# Minibinder variants against YjbR

The target is the YjbR protein from Actinomycetes.

Target sequence: MATWADVERIALGLPETEPTTAWGRPAFGVRGAWFVLDRAPRPDAVDEDGERLTGLVVLYVEDEEAKLRLAADDSGHFLTTPHFARSRMILVRLAQIPVDELAEVMVESWLVRAPKTLARHYLASVEGNR

Starting binder sequence: MPRLPDPSLWRTGPYAYPDEDDYLIAQAIRLVRAERRRARRAGEPLDYSAYLRALIVEKGLLDQ

Computed backbone of the complex, before any changes:
């Protein structure tokens, strides 16, 4: 299962990505746009026993339809709350997501936020970094 | 492998994308997620980076 240390390792492997702060919490961003955020436990995200979920991160998706589709995924790794209505942000449960899948959804979030020329450079460099 | 939609549609739909390239990237992400879900259910490997790159850089742009 994934941890914030995995988020840090994956983020720092992405071009021009650096630590930052968003909503008063640790985040990583690319050229001034954060794309992954450590979400504080909040009353709007609870387990079946009413306990606030911990180990949540916020990621971007390409649109609200994608957010709803991921939240309905039978994996259970993703959720949304009314706080995120009408946004391109989704919550991920680090304790439930495999590290390989976390890396993939973080790349997708980065692609949503990064300039397109940088995104193309990254995709070309992935082949070159074999 | 599904084809990317017609790029001229970037202004249609519920989300207003800043430009055609943002729309194409978003649609490529949607397609790779669907393929990842299918491959996972089928127990098949997926070369994620190669599939995503083909949709965004080479195949999507060449099909305009």
């Amino acid at each position: 299962m994934a941890t914030w240390a995995d988020v840090e390792r994956i983020a720092l492997g992405l071009p021009e990505t650096e630590p930052t702060t968003a909503w008063g919490r640790p985040a990583f961003g690319v050229r001034g746009a954060w794309f992954v955020l450590d979400r504080a436990p909040r009353p709007d995200a609870v387990d079946e026993d009413g306990e606030r979920l911990t180990g949540l991160v916020v990621l971007y998706v390409e649109d609200e339809e994608a957010k709803l589709r991921l939240a309905a995924d039978d994996s259970g790794h993703f959720l949304t709350t009314p706080h995120f209505a009408r946004s391109r942000m989704i919550l991920v449960r680090l304790a439930q997501i495999p590290v390989d899948e976390l890396a993939e959804v973080m790349v997708e979030s980065w692609l949503v936020r990064a300039p397109k020329t940088l995104a193309r450079h990254y995709l070309a460099s992935v082949e070159g970094n074999r | 492998m599904p084809r990317l939609p017609d790029p001229s549609l970037w202004r249609t739909g519920p989300y207003a994308y800043p430009d055609e390239d943002d729309y194409l990237i978003a649609q490529a992400i949607r397609l790779v997620r669907a393929e990842r879900r299918r491959a996972r259910r089928a127990g098949e490997p997926l070369d994620y980076s190669a599939y995503l790159r083909a949709l965004i850089v080479e195949k999507g742009l060449l099909d305009q």

All structures and changes in binding described here are computed predictions, not measurements.

## I to E at position 25, L to D at position 61

What happens when each binder helix gains an acid?

Result: The calculation disfavors this variant, so the starting design stays. Binder I25 and L61 only graze target L111 and R120, respectively, and the variant cannot be placed reliably. A charge beside the nonpolar L111 may be costly, but neither mutation is tested alone.

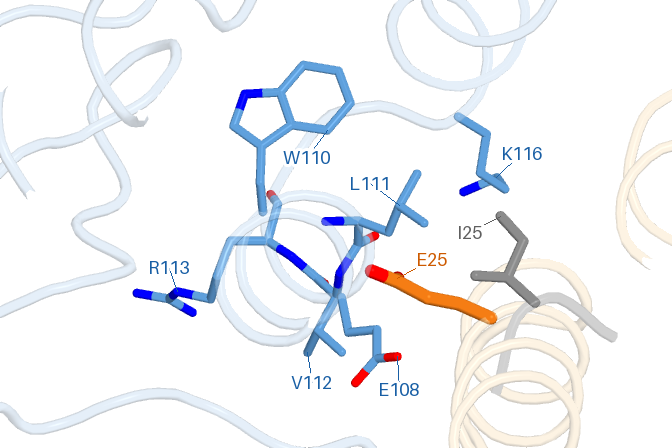
I to E at position 25, overlaid on the earlier pose, with the old side chain gray, the new one orange and target residues including L111 and K116 blue. In every panel, a dashed line is a polar contact in that particular model; a bond that most other predictions lack is treated as absent in the text.

## R to K at position 30

Does it matter which positive residue occupies this site in helix 1?

Result: Lysine is favored by the calculation and is carried forward. Binder R30 forms salt bridges with target D63 and E65. K30 keeps both, and also packs against and pairs with target E62. Its compact charged tip may fit this acidic cluster better.

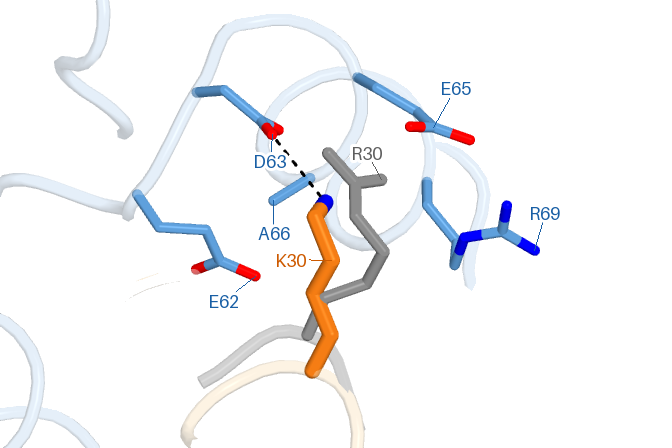
R to K at position 30, beside target E62, D63 and E65.

## R to H at position 36, Y to N at position 48, L to F at position 62

How do these mutations across both helices fare?

Result: The calculation favors the variant, making it the best design so far. Binder H36 trades salt bridges with target E104 and E108 for packing across E104, V107 and E108, plus a hydrogen bond to E108. Binder N48 loses tyrosine's contacts, and position 62 has no lasting partner.

The pose shifts, bringing binder I29 against target V112 and binder V32 against target L111. This nonpolar packing may outweigh the losses.

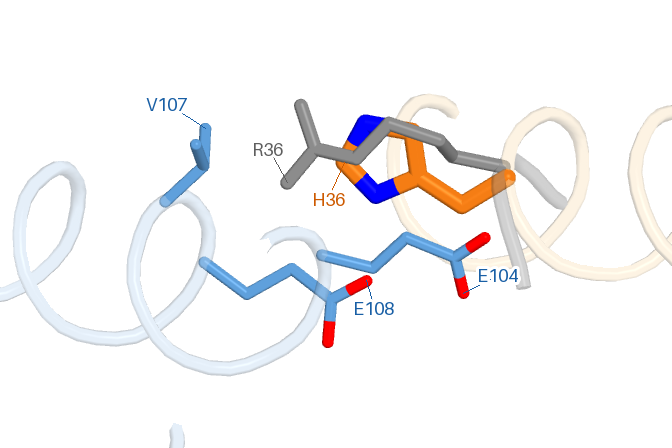
R to H at position 36, with the old binder overlaid on the new pose, near target E104, V107 and E108.

## P to A at position 5, H to R at position 36, K to F at position 59

What if arginine returns to helix 1 with two other mutations?

Result: The combination is disfavored and set aside. Binder R36 forms a salt bridge with target E108 but lacks histidine's packing on V107 and E108. Binder A5 and F59 make no stable contact. The pose moves and the recently gained nonpolar contacts of binder I29 and V32 disappear, a possible cause.

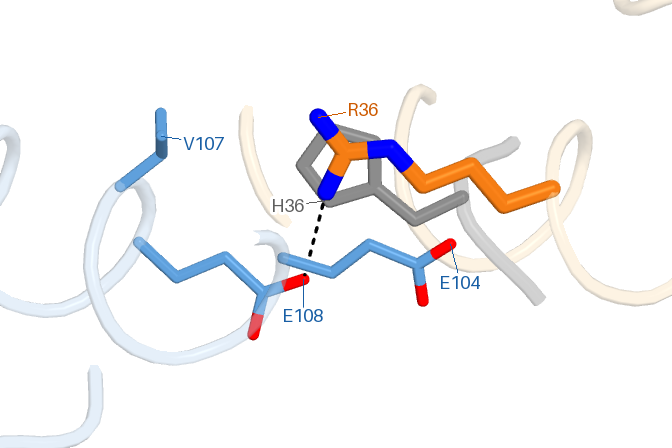
H to R at position 36, beside target E104, V107 and E108.

## N to Y at position 48

What does restoring tyrosine in helix 2 do by itself?

Result: It is disfavored by the calculation, so N48 stays. Asparagine only brushes target N129, whereas tyrosine rests against E104 and V107. Yet the binder shifts, its I29 leaving target V112 and its V32 leaving target L111. In this background, the ring seems to cost more elsewhere than it gains locally.

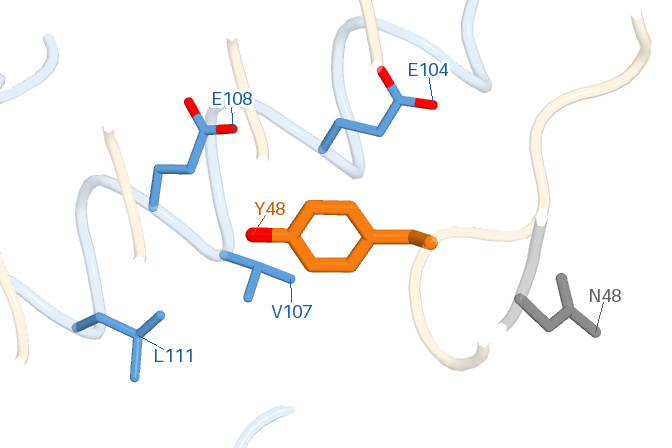
N to Y at position 48, with the old binder overlaid on the new pose, near target E104 and V107.

## L to V at position 4, A to L at position 28, K to M at position 59

How does the binder respond to these nonpolar replacements?

Result: The calculation disfavors them, and none is kept. In helix 1, binder L28 reaches target L123, which alanine does not, while binder V4 and M59 find no steady partner. Again the pose shifts and binder I29 and V32 lose nonpolar packing, which may offset the new contact.

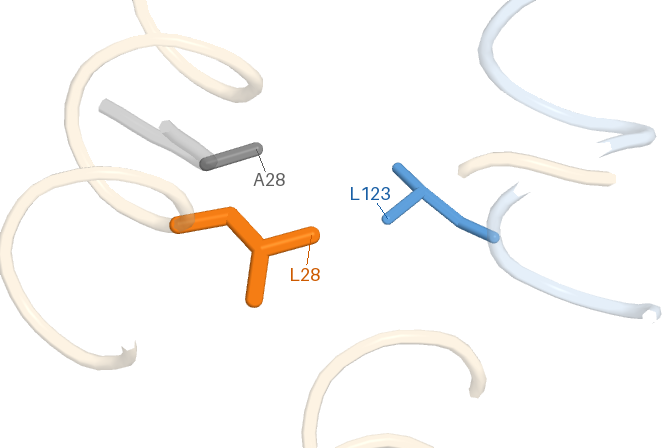
A to L at position 28, beside target L123.

## L to F at position 4, D to V at position 22, R to L at position 40, E to R at position 58

What follows from changing a loop leucine and three charged helix residues?

Result: This variant is strongly disfavored and dropped. In the best design so far, binder D22 pairs with target K116, binder R40 with target E101 and E104, and binder E58 with target R120. Removing or reversing these charges probably spoils the electrostatic match, though the variant has no dependable pose to inspect.

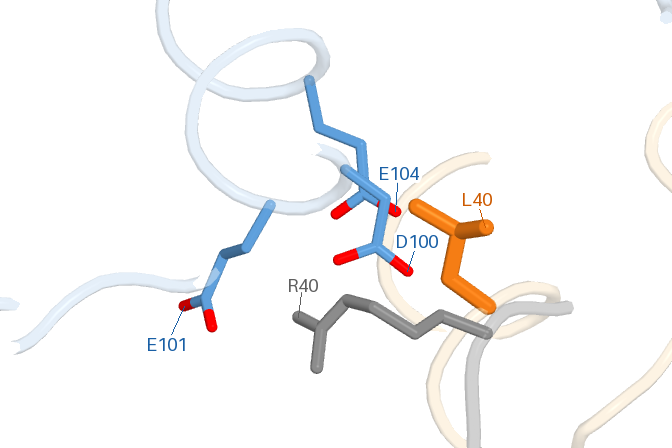
R to L at position 40, overlaid on the earlier pose, near target E101 and E104.

## P to L at position 2, D to E at position 19, R to N at position 33, P to W at position 45

How do three loop mutations combine with asparagine in helix 1?

Result: The calculation strongly disfavors the set, which is discarded. Of the replaced residues, only binder R33 has steady contacts, bridging target E62 and E108. Short, neutral asparagine cannot form those salt bridges, a plausible reason why no reliable pose emerges.

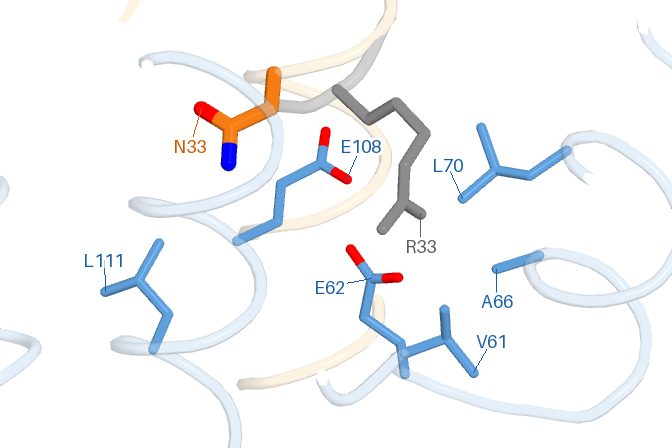
R to N at position 33, near target E62, L70 and E108.

## P to H at position 5, D to Q at position 21, R to V at position 33

What if helix 1 loses one charge of each sign while a loop gains histidine?

Result: The variant is strongly disfavored and goes no further. Its placement is uncertain. Binder D21 previously lies against target K116, and valine at position 33 offers no charge to target E62 and E108. Either change could contribute.

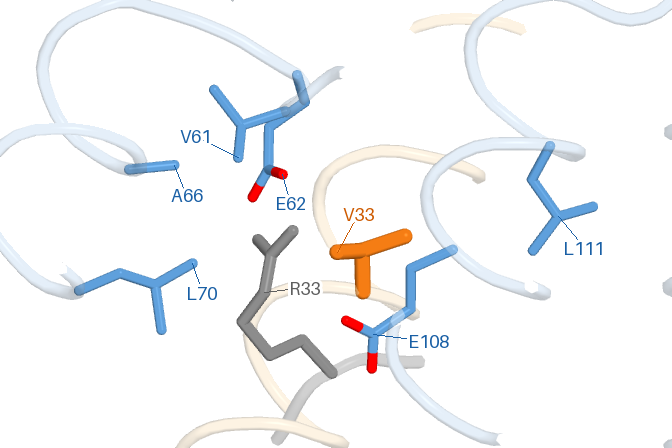
R to V at position 33, near target E62, L70 and E108.

## P to R at position 2, L to F at position 46, N to Y at position 48

How does Y48 fare alongside two loop mutations?

Result: The calculation disfavors this combination, leaving the best design so far unchanged. Binder Y48 gains packing on target E104 and E108 and a hydrogen bond to E108, while binder R2 and F46 stay unengaged. The pose shifts and binder I29 and V32 lose their packing on the target's L111 and V112 patch, probably the larger effect.

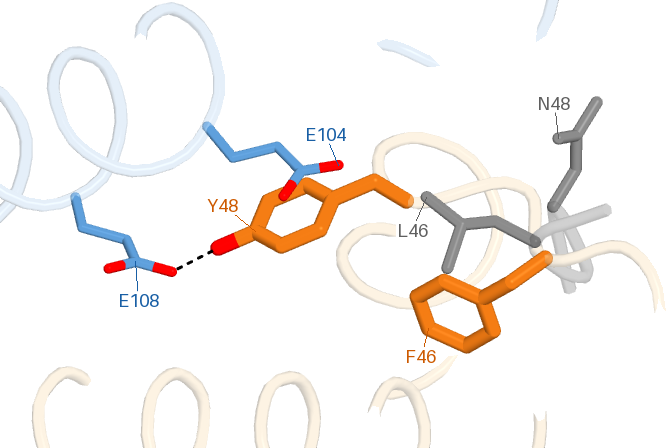
N to Y at position 48 and L to F at position 46, with the old binder overlaid on the new pose, showing target E104 and E108.

## P to L at position 5, R to Y at position 33, E to Q at position 58

What happens when each helix loses a charge and a loop loses proline?

Result: These mutations are strongly disfavored and are not retained. No trustworthy pose is found. Neutral replacements cannot reproduce the salt bridges from binder R33 to target E62 and E108, or from binder E58 to target R120. R33 again looks important, though its replacement comes with other mutations.

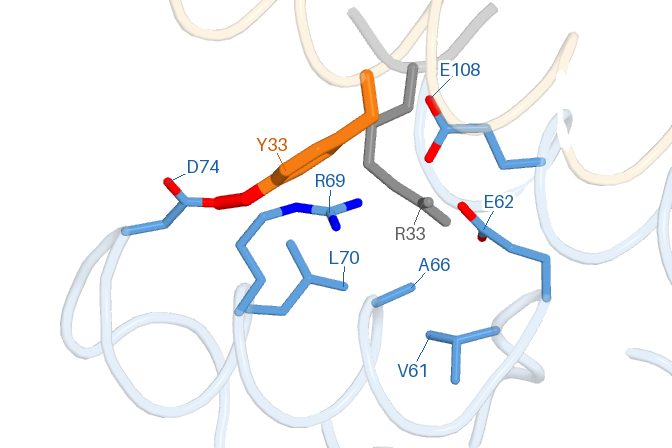
R to Y at position 33, near target E62, L70 and E108.

## V to A at position 32, L to F at position 46, N to Y at position 48, K to F at position 59

What comes of trimming a helix 1 side chain while adding rings elsewhere?

Result: The calculation strongly disfavors the variant, so it is set aside. Binder V32 sits against target L111, whereas the other replaced residues only skim the target. Alanine may be too small to keep that contact, but without a credible pose the cause remains open.

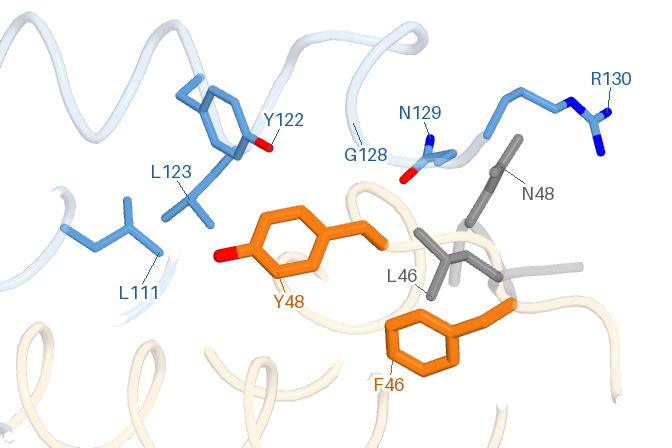
N to Y at position 48 and L to F at position 46, overlaid on the earlier pose, showing target G128, N129 and R130.

## H to R at position 36, N to Y at position 48, S to Y at position 49, I to W at position 56

What if R36 and Y48 return together, with two more aromatics in helix 2?

Result: Strongly favored by the calculation, this becomes the best design so far. Binder R36 forms salt bridges with target E104 and E108, and binder Y48 hydrogen-bonds to E108 and the E104 backbone. Two previously unengaged positions join in: binder Y49 meets target V126, and binder W56 lies across target R120, L123 and A124.

The pose shifts and binder I29 and V32 again lose some packing, but the broad rings may now compensate. No single mutation can be given the credit.

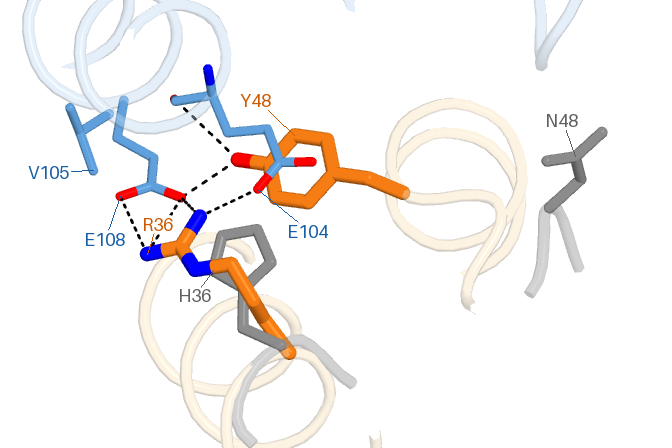
H to R at position 36 and N to Y at position 48, with the old binder overlaid on the new pose, near target E104 and E108.

## D to S at position 47, A to D at position 50

What is the effect of moving an aspartate from the connecting loop into helix 2?

Result: The move is strongly disfavored and is not kept. Binder D47 rests against target G128, while neither S47 nor D50 holds a contact. Binder R36 also loses its salt bridge to target E108. These losses appear to outweigh gains elsewhere.

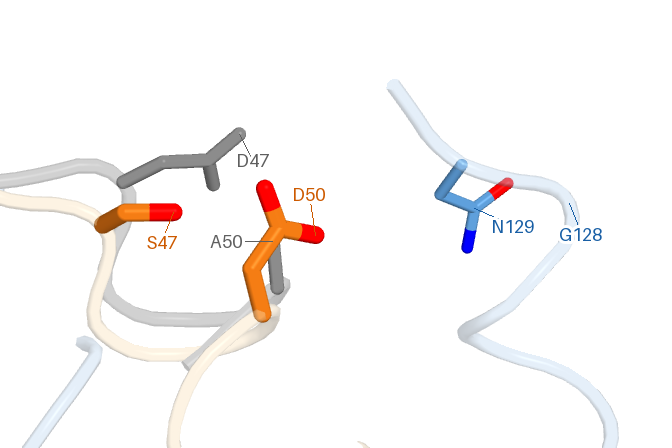
D to S at position 47 and A to D at position 50, near target G128 and N129.

## R to H at position 36, Y to K at position 48

How does histidine in helix 1 combine with lysine in helix 2?

Result: The calculation strongly disfavors the pair, so R36 and Y48 remain. Binder K48 takes over the salt bridges to target E104 and E108, but binder H36 hardly reaches E104 and tyrosine's hydrogen bonds vanish. Charge pairing alone seems insufficient here.

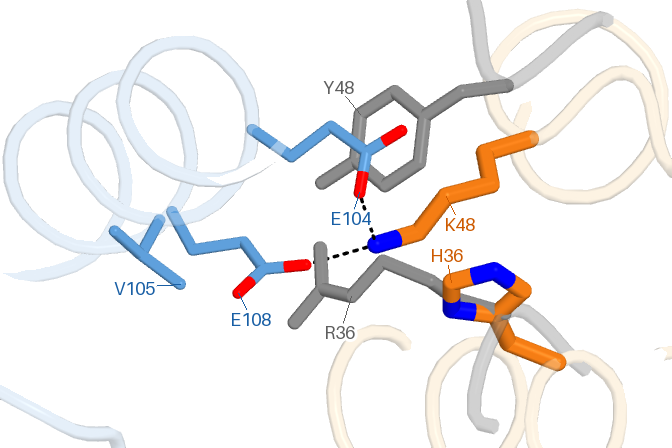
Y to K at position 48 and R to H at position 36, beside target E104 and E108.

## Y to H at position 17, D to L at position 47

How much do these two loop positions matter?

Result: The variant is strongly disfavored and discarded. Binder Y17 hydrogen-bonds to target D63, which the shorter histidine only grazes. Binder L47 loses the contact with target G128, and in the shifted pose binder Y48 loses its hydrogen bond to target E108. Both loops may help position the helices.

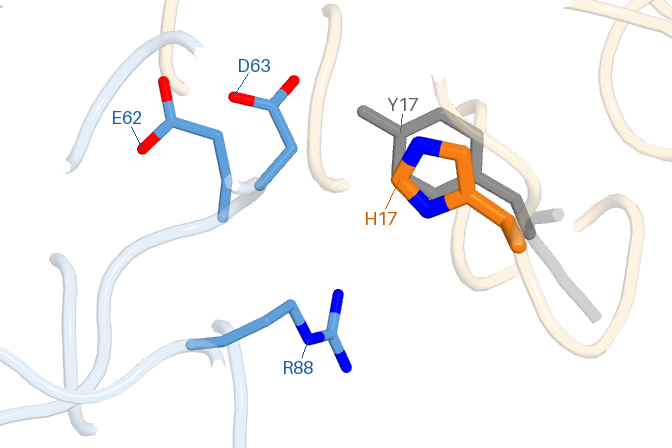
Y to H at position 17, near target E62, D63 and R88.

## A to R at position 16, D to S at position 19

What if the loop before helix 1 becomes more positive?

Result: The calculation favors this variant, and both mutations are carried forward. Binder D19's packing and salt bridge with target K116 are lost, and neither new residue makes a lasting contact, so the contacts do not explain the outcome. A more positive binder might suit the largely acidic site at longer range.

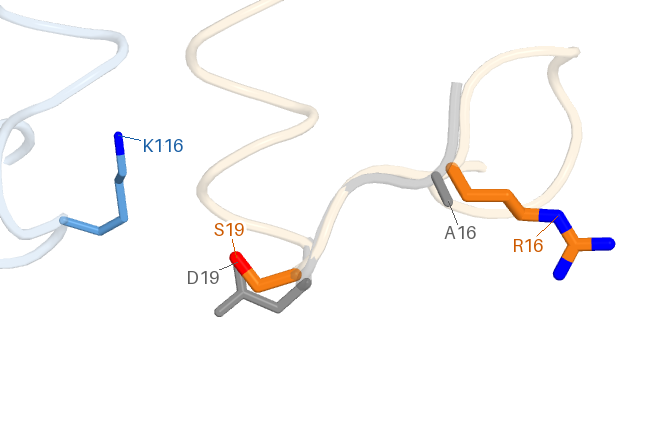
D to S at position 19 and A to R at position 16, with target K116.

## D to S at position 47

What does this connecting-loop mutation do alone?

Result: It is strongly disfavored by the calculation, so D47 stays. Aspartate nestles against target G128 and N129 and hydrogen-bonds to the N129 backbone. Serine keeps none of this, and binder Y48 loses its bond to the target E104 backbone. The longer, charged side chain probably anchors the loop, consistent with the earlier serine and leucine variants.

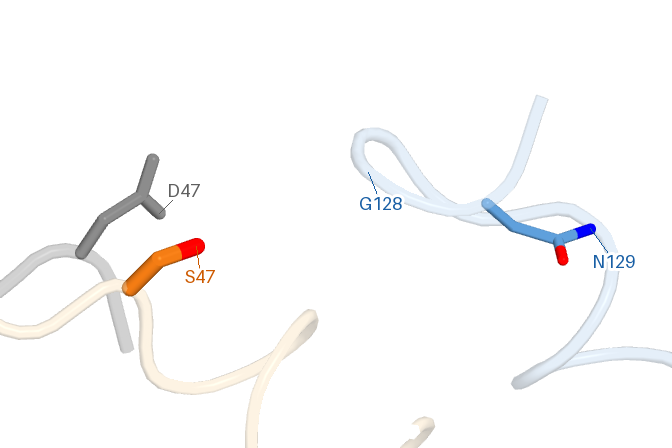
D to S at position 47, beside target G128 and N129.

## D to S at position 47, Y to F at position 48, R to F at position 53, W to I at position 56

How does S47 fare with three mutations in helix 2?

Result: The calculation strongly disfavors the set, and none is adopted. The pose shifts, and binder positions 47, 48 and 56 all disengage. F48 lacks tyrosine's hydrogen-bonding hydroxyl, and I56 lacks tryptophan's breadth. Binder F53 touches target L123 but loses arginine's hydrogen bond to the A124 backbone. Since S47 alone is costly, the others' shares are unclear.

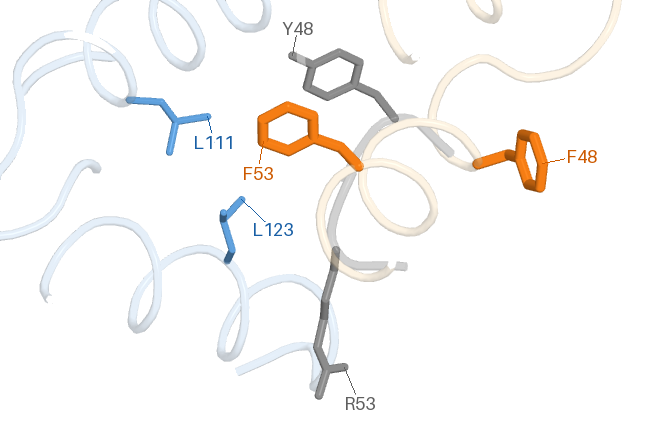
R to F at position 53 and Y to F at position 48, with the old binder overlaid on the new pose, showing target L111 and L123.

## The best design overall

Sequence: MPRLPDPSLWRTGPYRYPSEDDYLIAQAIKLVRAERRRARRAGEPLDYYAYLRALWVEKGLFDQ

This design is strongly favored by the calculation over the start, from which it differs by R16, S19, K30, Y49 and W56.

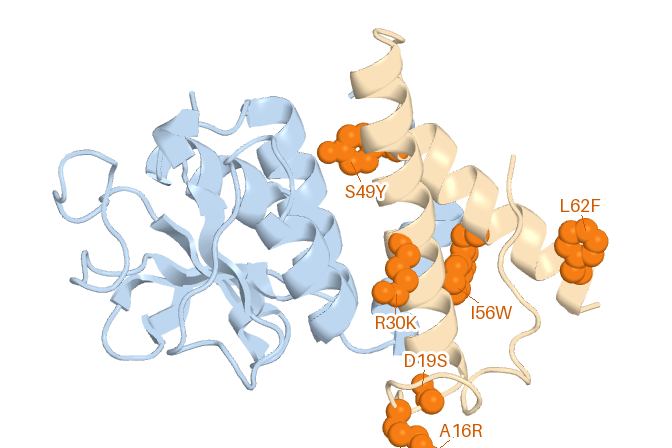
The whole complex, with the target pale blue, the binder pale orange and side chains that differ from the start as orange spheres.

## What the predictions favor against YjbR

On binder helix 1, the predictions favor long, positive side chains facing the target's acids: K30 for target E62, D63 and E65, R33 for target E62 and E108, and R36 for target E104 and E108. The binder's nonpolar I25 and I29 cover target L111, while its acidic D21 and D22 pair with target R120 and K116.

On helix 2, they favor aromatic Y48, Y49 and W56 as a group alongside R36. Y48 supplies hydrogen bonds, and the other rings cover the target stretch from R120 to V126. In the binder's loops, D47 holds the target N129 backbone and has direct support from a single mutation. Binder Y17 bonds to target D63, though its value is less certain.

The predictions argue against replacing binder D47 and, from combined mutations only, against removing the charge of R33, shortening Y17 or putting an acid at position 25. They also caution against bulk that gains a local contact while sacrificing nonpolar packing elsewhere, as Y48 appears to do when introduced alone beside H36.